# An antibody Fv against ribosomal protein bL21

Target, large ribosomal subunit protein bL21 from the Terrabacteria group (possibly one domain of it): MFAIIETGGKQILVKEGQTIFIEKIEGQEGSTVKFDKVLLVGEKIGKPYLEKAYVEGVIQKQGKSKKIIVYRHNAKSTHKRKLGHRQPYTRVEVKKIVG

Starting Fv: VH: QVQLQQSGAELVRPGTSVKVSCKASGYSSSITMFQWIKQRPGQGLEWIGVILSAFGIGDYNANFKGKATLTADKSSSIVYMQLSSLTSDDSAVYFCARLTNTEDGYNDYWGQGTTLTVSS VL: DVVMTQTPLSLPVSLGDQASISCSSSQSLLTYSGNNNVHWYLQKPGQSPKLLIYKVSNRASGVPDRFSGSGSGTYFTLKISRVEAEDLGVYFCSQDTKGPETFGGGTKLEIK

Structure prediction before any mutation:
């Protein structure tokens, strides 16, 4: 059984037992998190959310992604600036889909 | 009753591509999820991936990343699977399938299967 | 990926016999919710697979109560209390909890 959750402005397909990488959320490793912005469970589609549905997970890790290169354009010139960035993420194991 | 109708059998040469369609019709025409499964002759079943037509979101078995591309027509109940760089290992029957959640419990619906033969 | 191992590969029976098919997983399929997403399908000759049992022990719509499923963790069983002619074909177990959905190799239920 699949669900779609919305977190960090993204729609993520999940199922029980799956490990997912999402935009950083607050919480200690080992703690439980609840995702209540649920767009779909099985064949049920929310409008936009299923009000009684939720997904529970356990935070496995708080980390940062590999370094990425960000380019910017200055308004007075066309040269690009290289910036280093590592995106914070939360690794979550999906424990339960209710809906 | 929900029905899944797949496109017909394909006989193709190695190195080419093929696109298989799956159209849902019937009571619940608002289709959210289609799965694709491969079955080689005399062998078991292999999950290829899933496409959620209403959201344009999919997930793939790692073994089929780069081989299969799942797409959907959001305005219709039609989904597609494209297989690329075909080899004899791709010769199989391919099924589209979905589960429904009803008051009587879970049910499944399968297309009739599309036979793909890759031969030189 | 989780390997699902079915036994036996072939199960010859007489009509009316009890039949038992087992499936083991290379990893524990327990979730914290206590649900194991192990499913059983029947594929008759020339037909598509059809769901019989979902989440270990729940019968799909229209499946007779002579079909039952059980198990937990790494070992799962499908039982048919009295085999009828319509039950003949190839049975597959599957798991869809860890990694991609994976299927057992199949068990052919056939007349002796």
């Amino acid at each position: 059984m699949f669900a779609i959750i919305e977190t960090g402005g993204k729609q993520i397909l999940v199922k029980e037992g799956q490990t997912i990488f999402i935009e950083k959320i607050e919480g200690q490793e080992g703690s439980t998190v609840k995702f209540d912005k649920v767009l779909l469970v099985g064949e049920k589609i929310g409008k936009p959310y299923l009000e009684k549905a939720y997904v529970e997970g356990v935070i496995q890790k708080q980390g940062k992604s590999k370094k990425i290169i960000v380019y910017r354009h200055n308004a007075k010139s066309t040269h690009k600036r290289k910036l280093g960035h590592r995106q914070p993420y939360t690794r979550v194991e999906v424990k339960k889909i209710v809906g | 009753q929900v029905q899944l109708q797949q496109s017909g059998a394909e006989l193709v040469r190695p190195g080419t591509s093929v696109k298989v369609s799956c159209k849902a019709s019937g009571y619940s025409s608002s289709i959210t999820m289609f799965q694709w499964i491969k079955q080689r002759p005399g062998q078991g079943l292999e999950w290829i991936g899933v496409i959620l037509s209403a959201f344009g979101i999919g997930d793939y078995n790692a073994n089929f990343k780069g081989k299969a591309t799942l797409t959907a027509d959001k305005s219709s109940s039609i989904v597609y699977m494209q297989l690329s760089s075909l080899t004899s290992d791709d010769s199989a029957v391919y099924f589209c399938a979905r589960l429904t959640n009803t008051e009587d419990g879970y049910n499944d619906y399968w297309g009739q299967g599309t036979t793909l033969t890759v031969s030189s | 990926d989780v390997v699902m191992t079915q036994t036996p590969l072939s199960l010859p029976v007489s009509l009316g016999d009890q039949a038992s098919i087992s499936c083991s997983s290379s990893q524990s399929l327990l979730t914290y919710s206590g649900n194991n997403n192990v499913h059983w399908y029947l594929q008759k000759p020339g037909q598509s697979p059809k769901l019989l049992i979902y989440k270990v022990s729940n019968r799909a719509s229209g499946v007779p109560d002579r079909f039952s499923g059980s198990g937990s963790g790494t070992y799962f069983t499908l039982k048919i209390s009295r085999v009828e002619a319509e039950d003949l074909g190839v049975y597959f177990c599957s798991q869809d909890t860890k990694g991609p959905e994976t299927f057992g190799g199949g068990t052919k239920l056939e007349i002796k």

The site combined a hydrophobic patch on the target's strands (F2, I4, L13, L39, L40) with charged residues including K15, E43, K95 and K96. The binder's heavy chain (HC) covered the patch and E43, while its light chain (LC) reached the lysines. Binder residues carry a chain label, and numbering is sequential along each chain.

All structures and binding outcomes here were computed, not measured. Each mutant was built on and compared with the incumbent, the best design up to that point.

## The hydrophobic patch and its borders

The first mutant paired HC I57A with HC Y106R. HC I57 had rested on target I4 and Q11, and HC Y106 had grazed target M1. The swaps were expected to lower affinity. No reliable pose emerged, though lost packing and a new charge were both plausible costs.

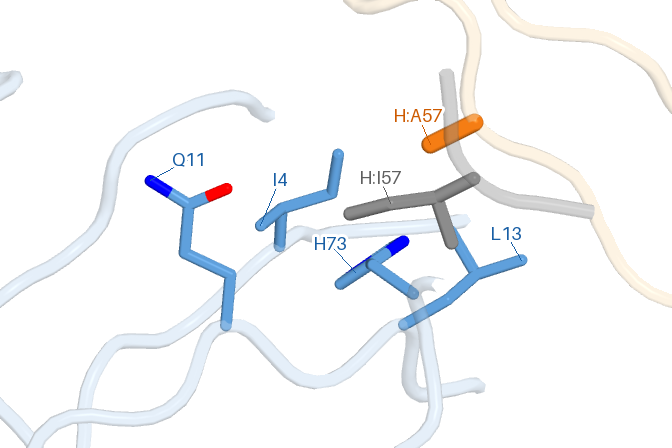
HC I57A beside target I4, Q11 and L13, with the old side chain gray, the new one orange and target residues blue. Throughout, dashed lines are the polar contacts of just the one model drawn; only those that persist from model to model count as bonds in the text.

Next came HC Y106N, at that light contact with target M1, and LC D96L, where the aspartate had made a backbone hydrogen bond to target K15. Carrying both, the binder was predicted to attach less firmly. Its placement was uncertain, but leucine may have suited the lysine's surroundings less well than an acid.

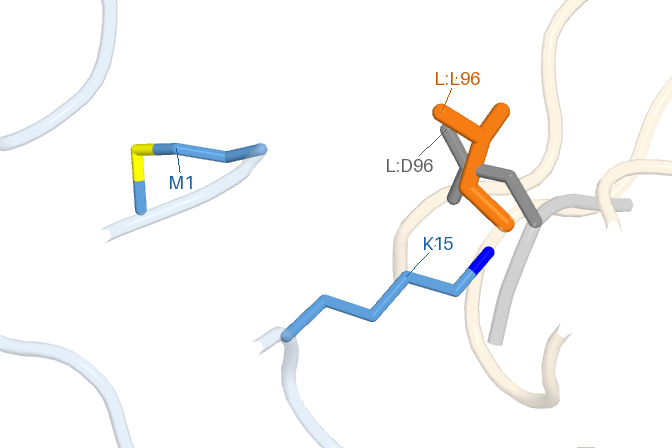
LC D96L, laid onto the incumbent's pose, near target M1 and K15.

HC F55M replaced a ring lying against target I4, L39 and L40, while LC D96E lengthened the acid at target K15. The modelled hold loosened, and no dependable pose remained. Flexible methionine may have covered the patch less well than a flat ring.

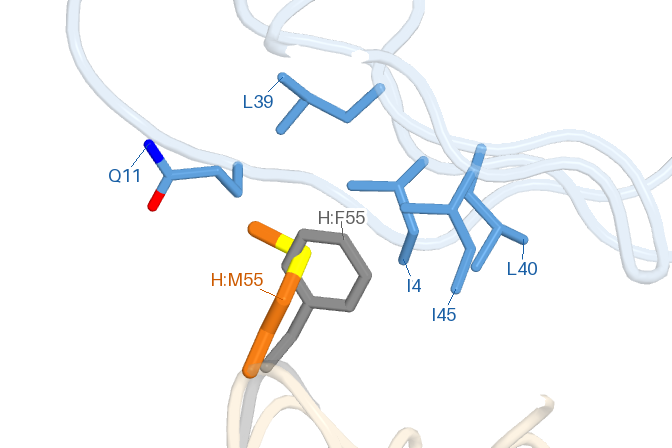
HC F55M among target I4, Q11, L39, L40 and I45.

LC D96E was tried again with HC L99N, whose leucine had just reached target E43. Binding would probably have been compromised, and the complex could not be placed with confidence. Sharing a swap with the previous mutant cast suspicion on the glutamate without isolating it.

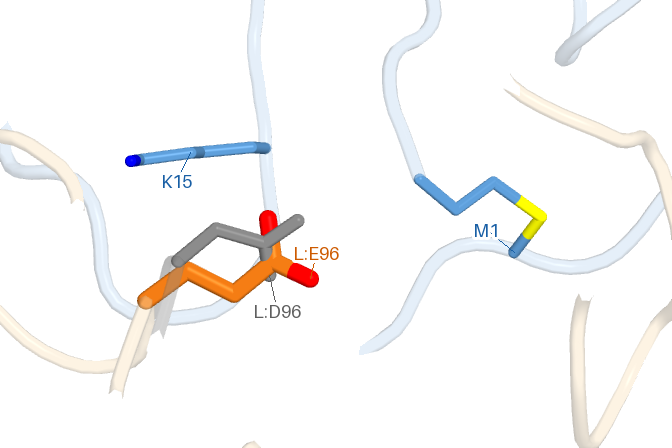
LC D96E near target M1 and K15.

HC M33I and HC I57V changed the residues lying on target F2 and on target I4 and Q11, respectively. They were expected to leave affinity about intact. HC I33 sat against target G42, HC V57 kept no lasting contact, and HC R98 added packing to its salt bridge with target E43, perhaps offsetting the losses.

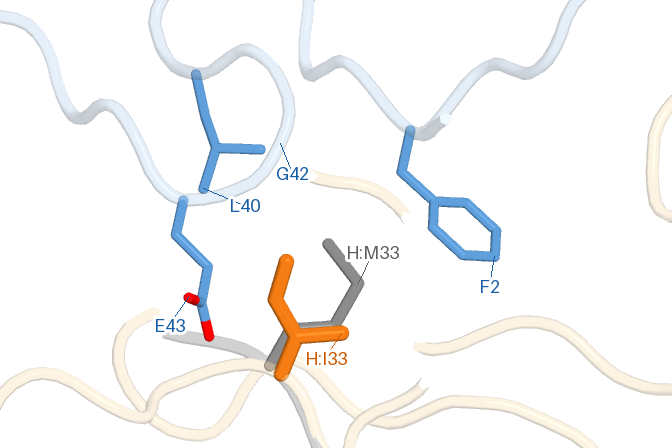
HC M33I with target F2, L40, G42 and E43.

## The CDR1 and CDR3 loops

HC T32Y enlarged a residue nestled against target L40 and I45, and LC Y32T removed a ring from target K95 and K96. With these, the binder was predicted to attach less firmly. No trustworthy pose showed why, though tyrosine can lie along lysine side chains in a way threonine cannot.

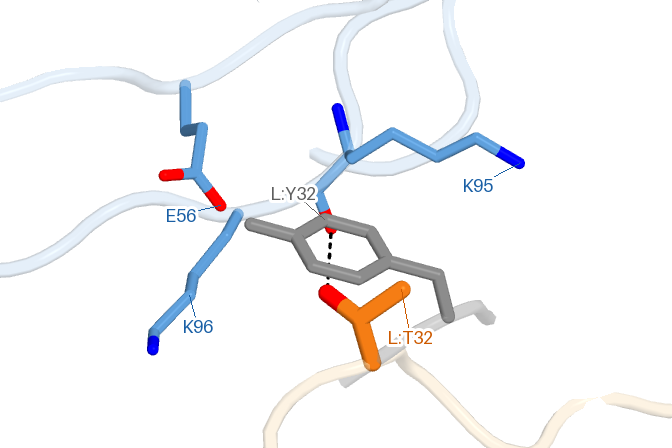
LC Y32T beside target E56, K95 and K96.

HC G105F and LC G99Q replaced two glycines, the first without steady target contact and the second hydrogen-bonded through the backbone to target K15. The predicted hold tightened, and this mutant became the incumbent. HC F105 still made no steady contact, LC Q99 brushed target F2, K15 and Q18, and HC V50 now pressed on F2. Better enclosure of that ring may have helped, but neither swap could be credited alone.

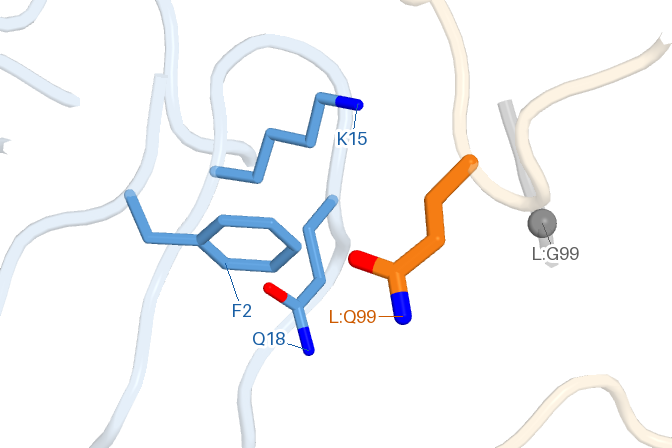
LC G99Q with target F2, K15 and Q18.

HC R98N removed the arginine salt-bridged to target E43, and HC T102M replaced a threonine skimming target M1 and E43. Binding would probably have been little affected, so the incumbent stayed. HC N98 hydrogen-bonded to E43 and HC M102 lay against it, suggesting that neutral contacts could stand in for the charge pair.

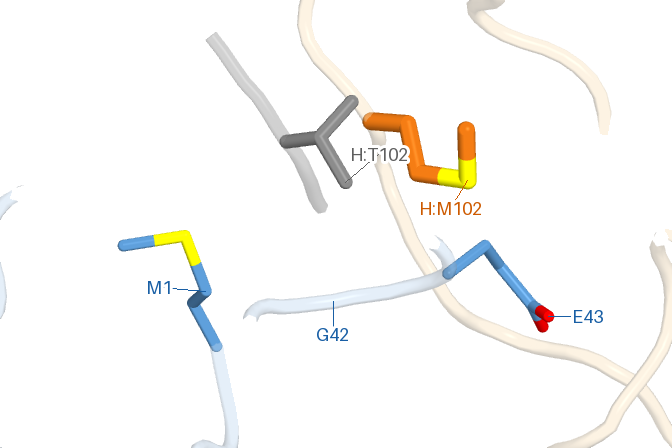
HC T102M near target M1, G42 and E43.

## CDR-H2 and its neighbours

HC F55S took away the ring spanning target I4, L39, L40 and I45, and LC S33V altered a faint contact with target K96. The pair was expected to lower affinity sharply. No credible pose was found, and the likelier cause was a small polar serine leaving the hydrophobic patch uncovered.

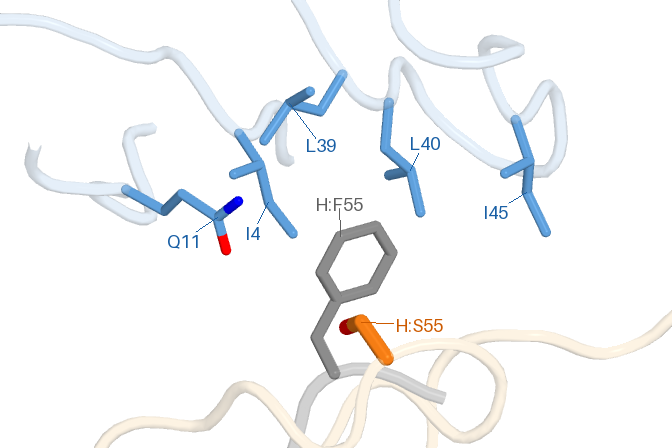
HC F55S among target I4, Q11, L39, L40 and I45.

HC I57T and HC D59I followed. The isoleucine had rested on target Q11 and L13, and the aspartate had grazed target L13 and Q18. Carrying both, the binder was predicted to attach far less firmly, without a settled pose. Since valine had been tolerated at HC 57, threonine's hydroxyl or the lost aspartate seemed likelier causes than reduced size.

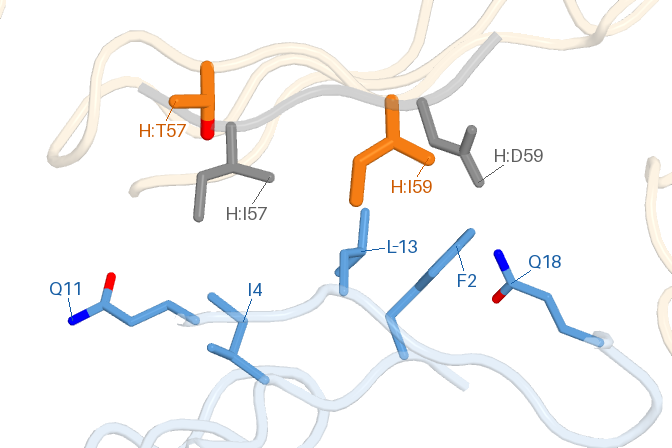
HC D59I and HC I57T, laid onto the incumbent's pose, with target F2, I4, Q11, L13 and Q18.

HC M33F alone put a ring in place of the methionine on target F2. The modelled hold was essentially unchanged. HC F33 reached both F2 and target L13, but HC L52 lost its packing on target I4 and L40, so gain and loss may have cancelled.

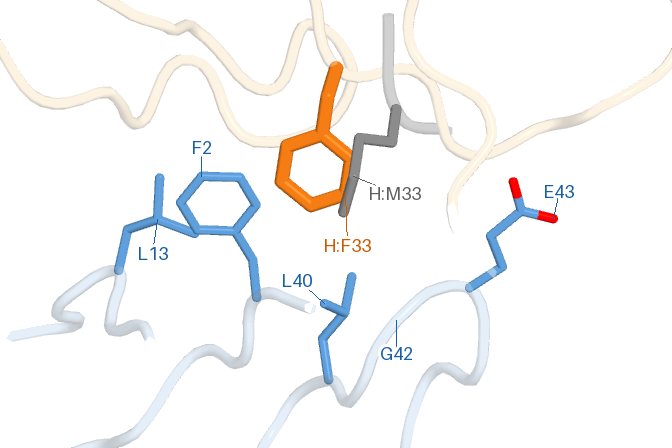
HC M33F with target F2, L13, L40, G42 and E43.

## Around target K15 and E43

HC T32R replaced a threonine now lightly touching target L40, G42, E43 and I45, while LC D96R reversed the charge at the backbone hydrogen bond to target K15. Binding would probably have been severely compromised. No reliable pose resulted, but repulsion from the lysine was a plausible contributor.

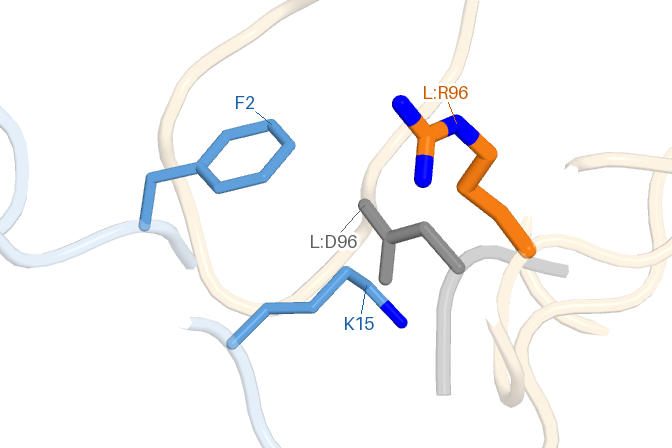
LC D96R near target F2 and K15.

HC T102S trimmed a methyl group from the residue skimming target M1 and E43. It was expected to leave affinity about intact. Serine kept only a faint contact with M1, and together with the earlier methionine suggested a permissive position.

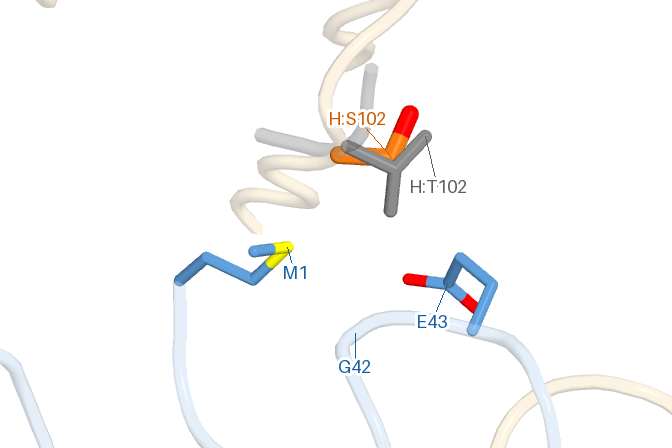
HC T102S near target M1, G42 and E43.

LC T31V and LC E101R changed residues that had brushed target E16 and K15, respectively. Carrying them, the binder was predicted to attach much less firmly, and its placement became uncertain. Another acid near K15 had become an arginine, again suggesting repulsion, although the valine could have contributed.

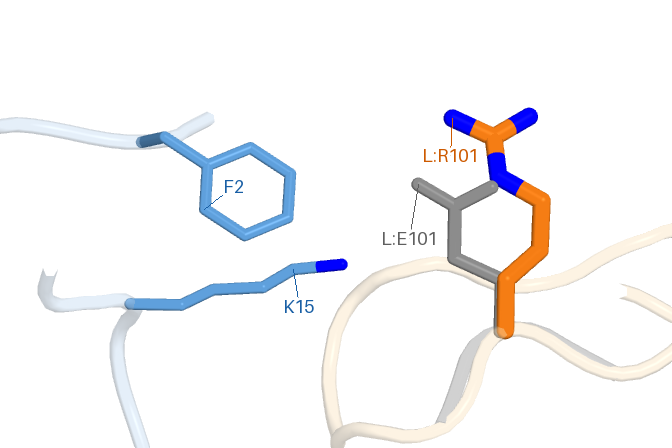
LC E101R, laid onto the incumbent's pose, near target F2 and K15.

HC T32H revisited the light contacts with target L40, G42, E43 and I45. The predicted hold barely changed. Histidine made a backbone hydrogen bond to E43 and leaned on I45, while LC D96 gained a salt bridge to target K15. The position evidently had room for a ring, but the added contacts brought no clear advantage.

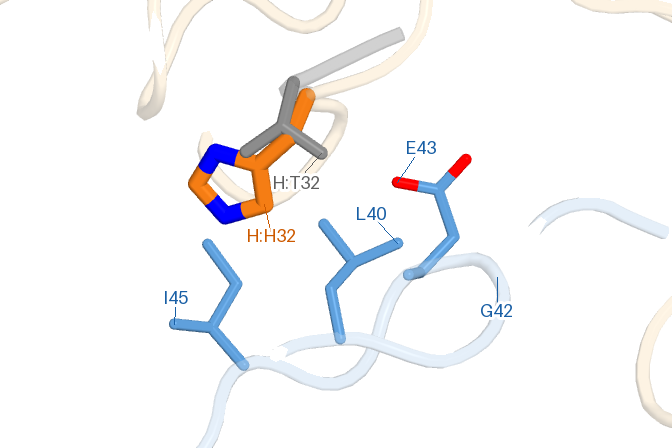
HC T32H with target L40, G42, E43 and I45.

## CDR-H2 and CDR-L3

HC L52V shortened the leucine lying on target I4, L13 and L40. Binding would probably have been greatly improved, and this mutant became the incumbent. Valine kept I4 and L13 but gave up L40, so the contacts alone did not explain the gain. A compact, branched side chain may have let the loop sit more comfortably on the patch.

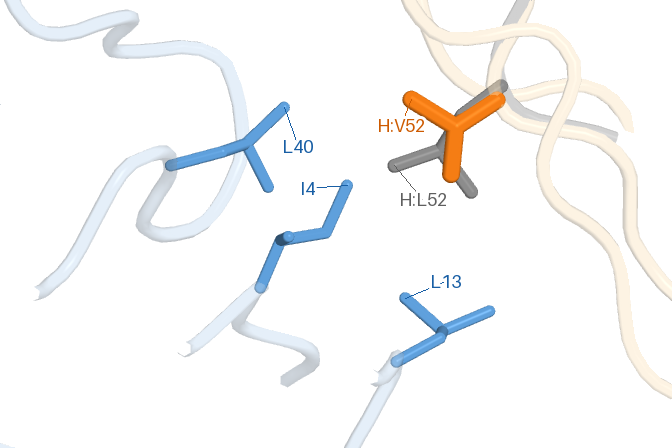
HC L52V against target I4, L13 and L40.

HC F55L and HC I57Y moved the aromatic ring along the loop. HC F55 had covered target I4, Q11, L39, L40 and I45, and HC I57 had rested on Q11. The swaps were expected to lower affinity. The pose shifted, with HC L55 keeping only I4 and L40, while HC Y57 lay on I4, Q11 and target L13 and hydrogen-bonded to the L13 backbone. The LC gained hydrogen bonds to target E16, T19 and E93, but HC M33, V50 and V52 lost packing on target G42, F2 and L13, respectively. The new polar contacts apparently could not repay the lost packing.

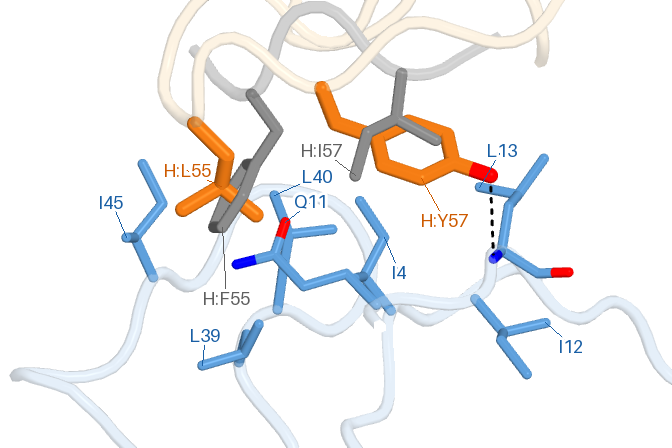
HC F55L and HC I57Y with target I4, Q11, L13, L39, L40 and I45.

HC S53P changed a serine with no lasting target contact, and LC T97S a threonine grazing target E16 and G17. Carrying both, the binder was predicted to attach more firmly, and the pair was kept. HC P53 made no steady contact and LC S97 only brushed E16. Elsewhere, HC T32 hydrogen-bonded to the target G42 backbone and packed against target I45, and LC S33 hydrogen-bonded to E16. The effect seemed indirect, perhaps through proline stiffening CDR-H2, though the swaps were not separated.

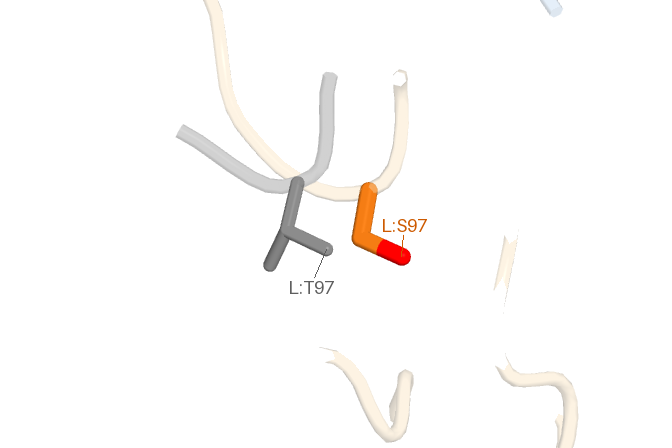
LC T97S, with no target residue close enough to be drawn.

## What the target wants

The best design carried HC L52V, S53P and G105F with LC T97S and G99Q. It was predicted to bind far better than the start, with a confidently modelled interface.

Final Fv: VH: QVQLQQSGAELVRPGTSVKVSCKASGYSSSITMFQWIKQRPGQGLEWIGVIVPAFGIGDYNANFKGKATLTADKSSSIVYMQLSSLTSDDSAVYFCARLTNTEDFYNDYWGQGTTLTVSS VL: DVVMTQTPLSLPVSLGDQASISCSSSQSLLTYSGNNNVHWYLQKPGQSPKLLIYKVSNRASGVPDRFSGSGSGTYFTLKISRVEAEDLGVYFCSQDSKQPETFGGGTKLEIK

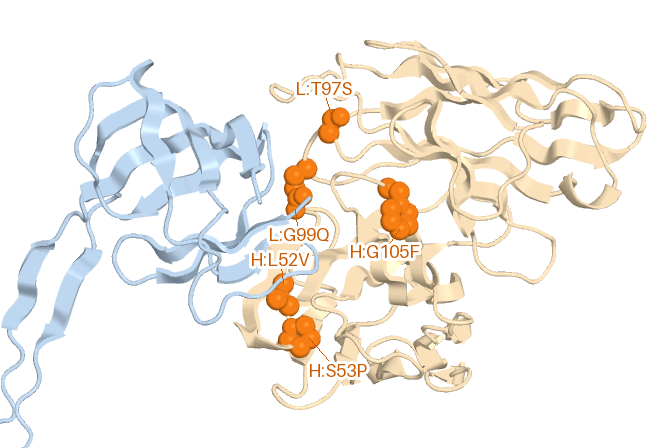
The final complex, with the target pale blue, the binder pale orange and side chains that differ from the start as orange spheres.

The predictions favored close hydrophobic cover of the target's strands: phenylalanine at HC 55 across I4, L39, L40 and I45, compact valine at HC 52 on I4 and L13, and an aliphatic residue at HC 57. Target F2 was enclosed by HC M33, HC V50 and LC Q99. At the rim, the favored design kept LC D96 and E101 for target K15, LC Y32 on target K95, and small hydroxyl residues at HC 32 and LC 33 bonding to target G42 and E16. HC P53 and F105 were worth retaining, though each came with a partner swap. HC 33 and 102 tolerated variety, and the salt bridge to target E43 appeared replaceable.

The predictions disfavored every mutant that replaced HC F55 or LC D96, or put arginine near target K15, though each carried a second swap. Extra bulk or hydrogen bonds appeared to offer little when they displaced packing on the hydrophobic patch.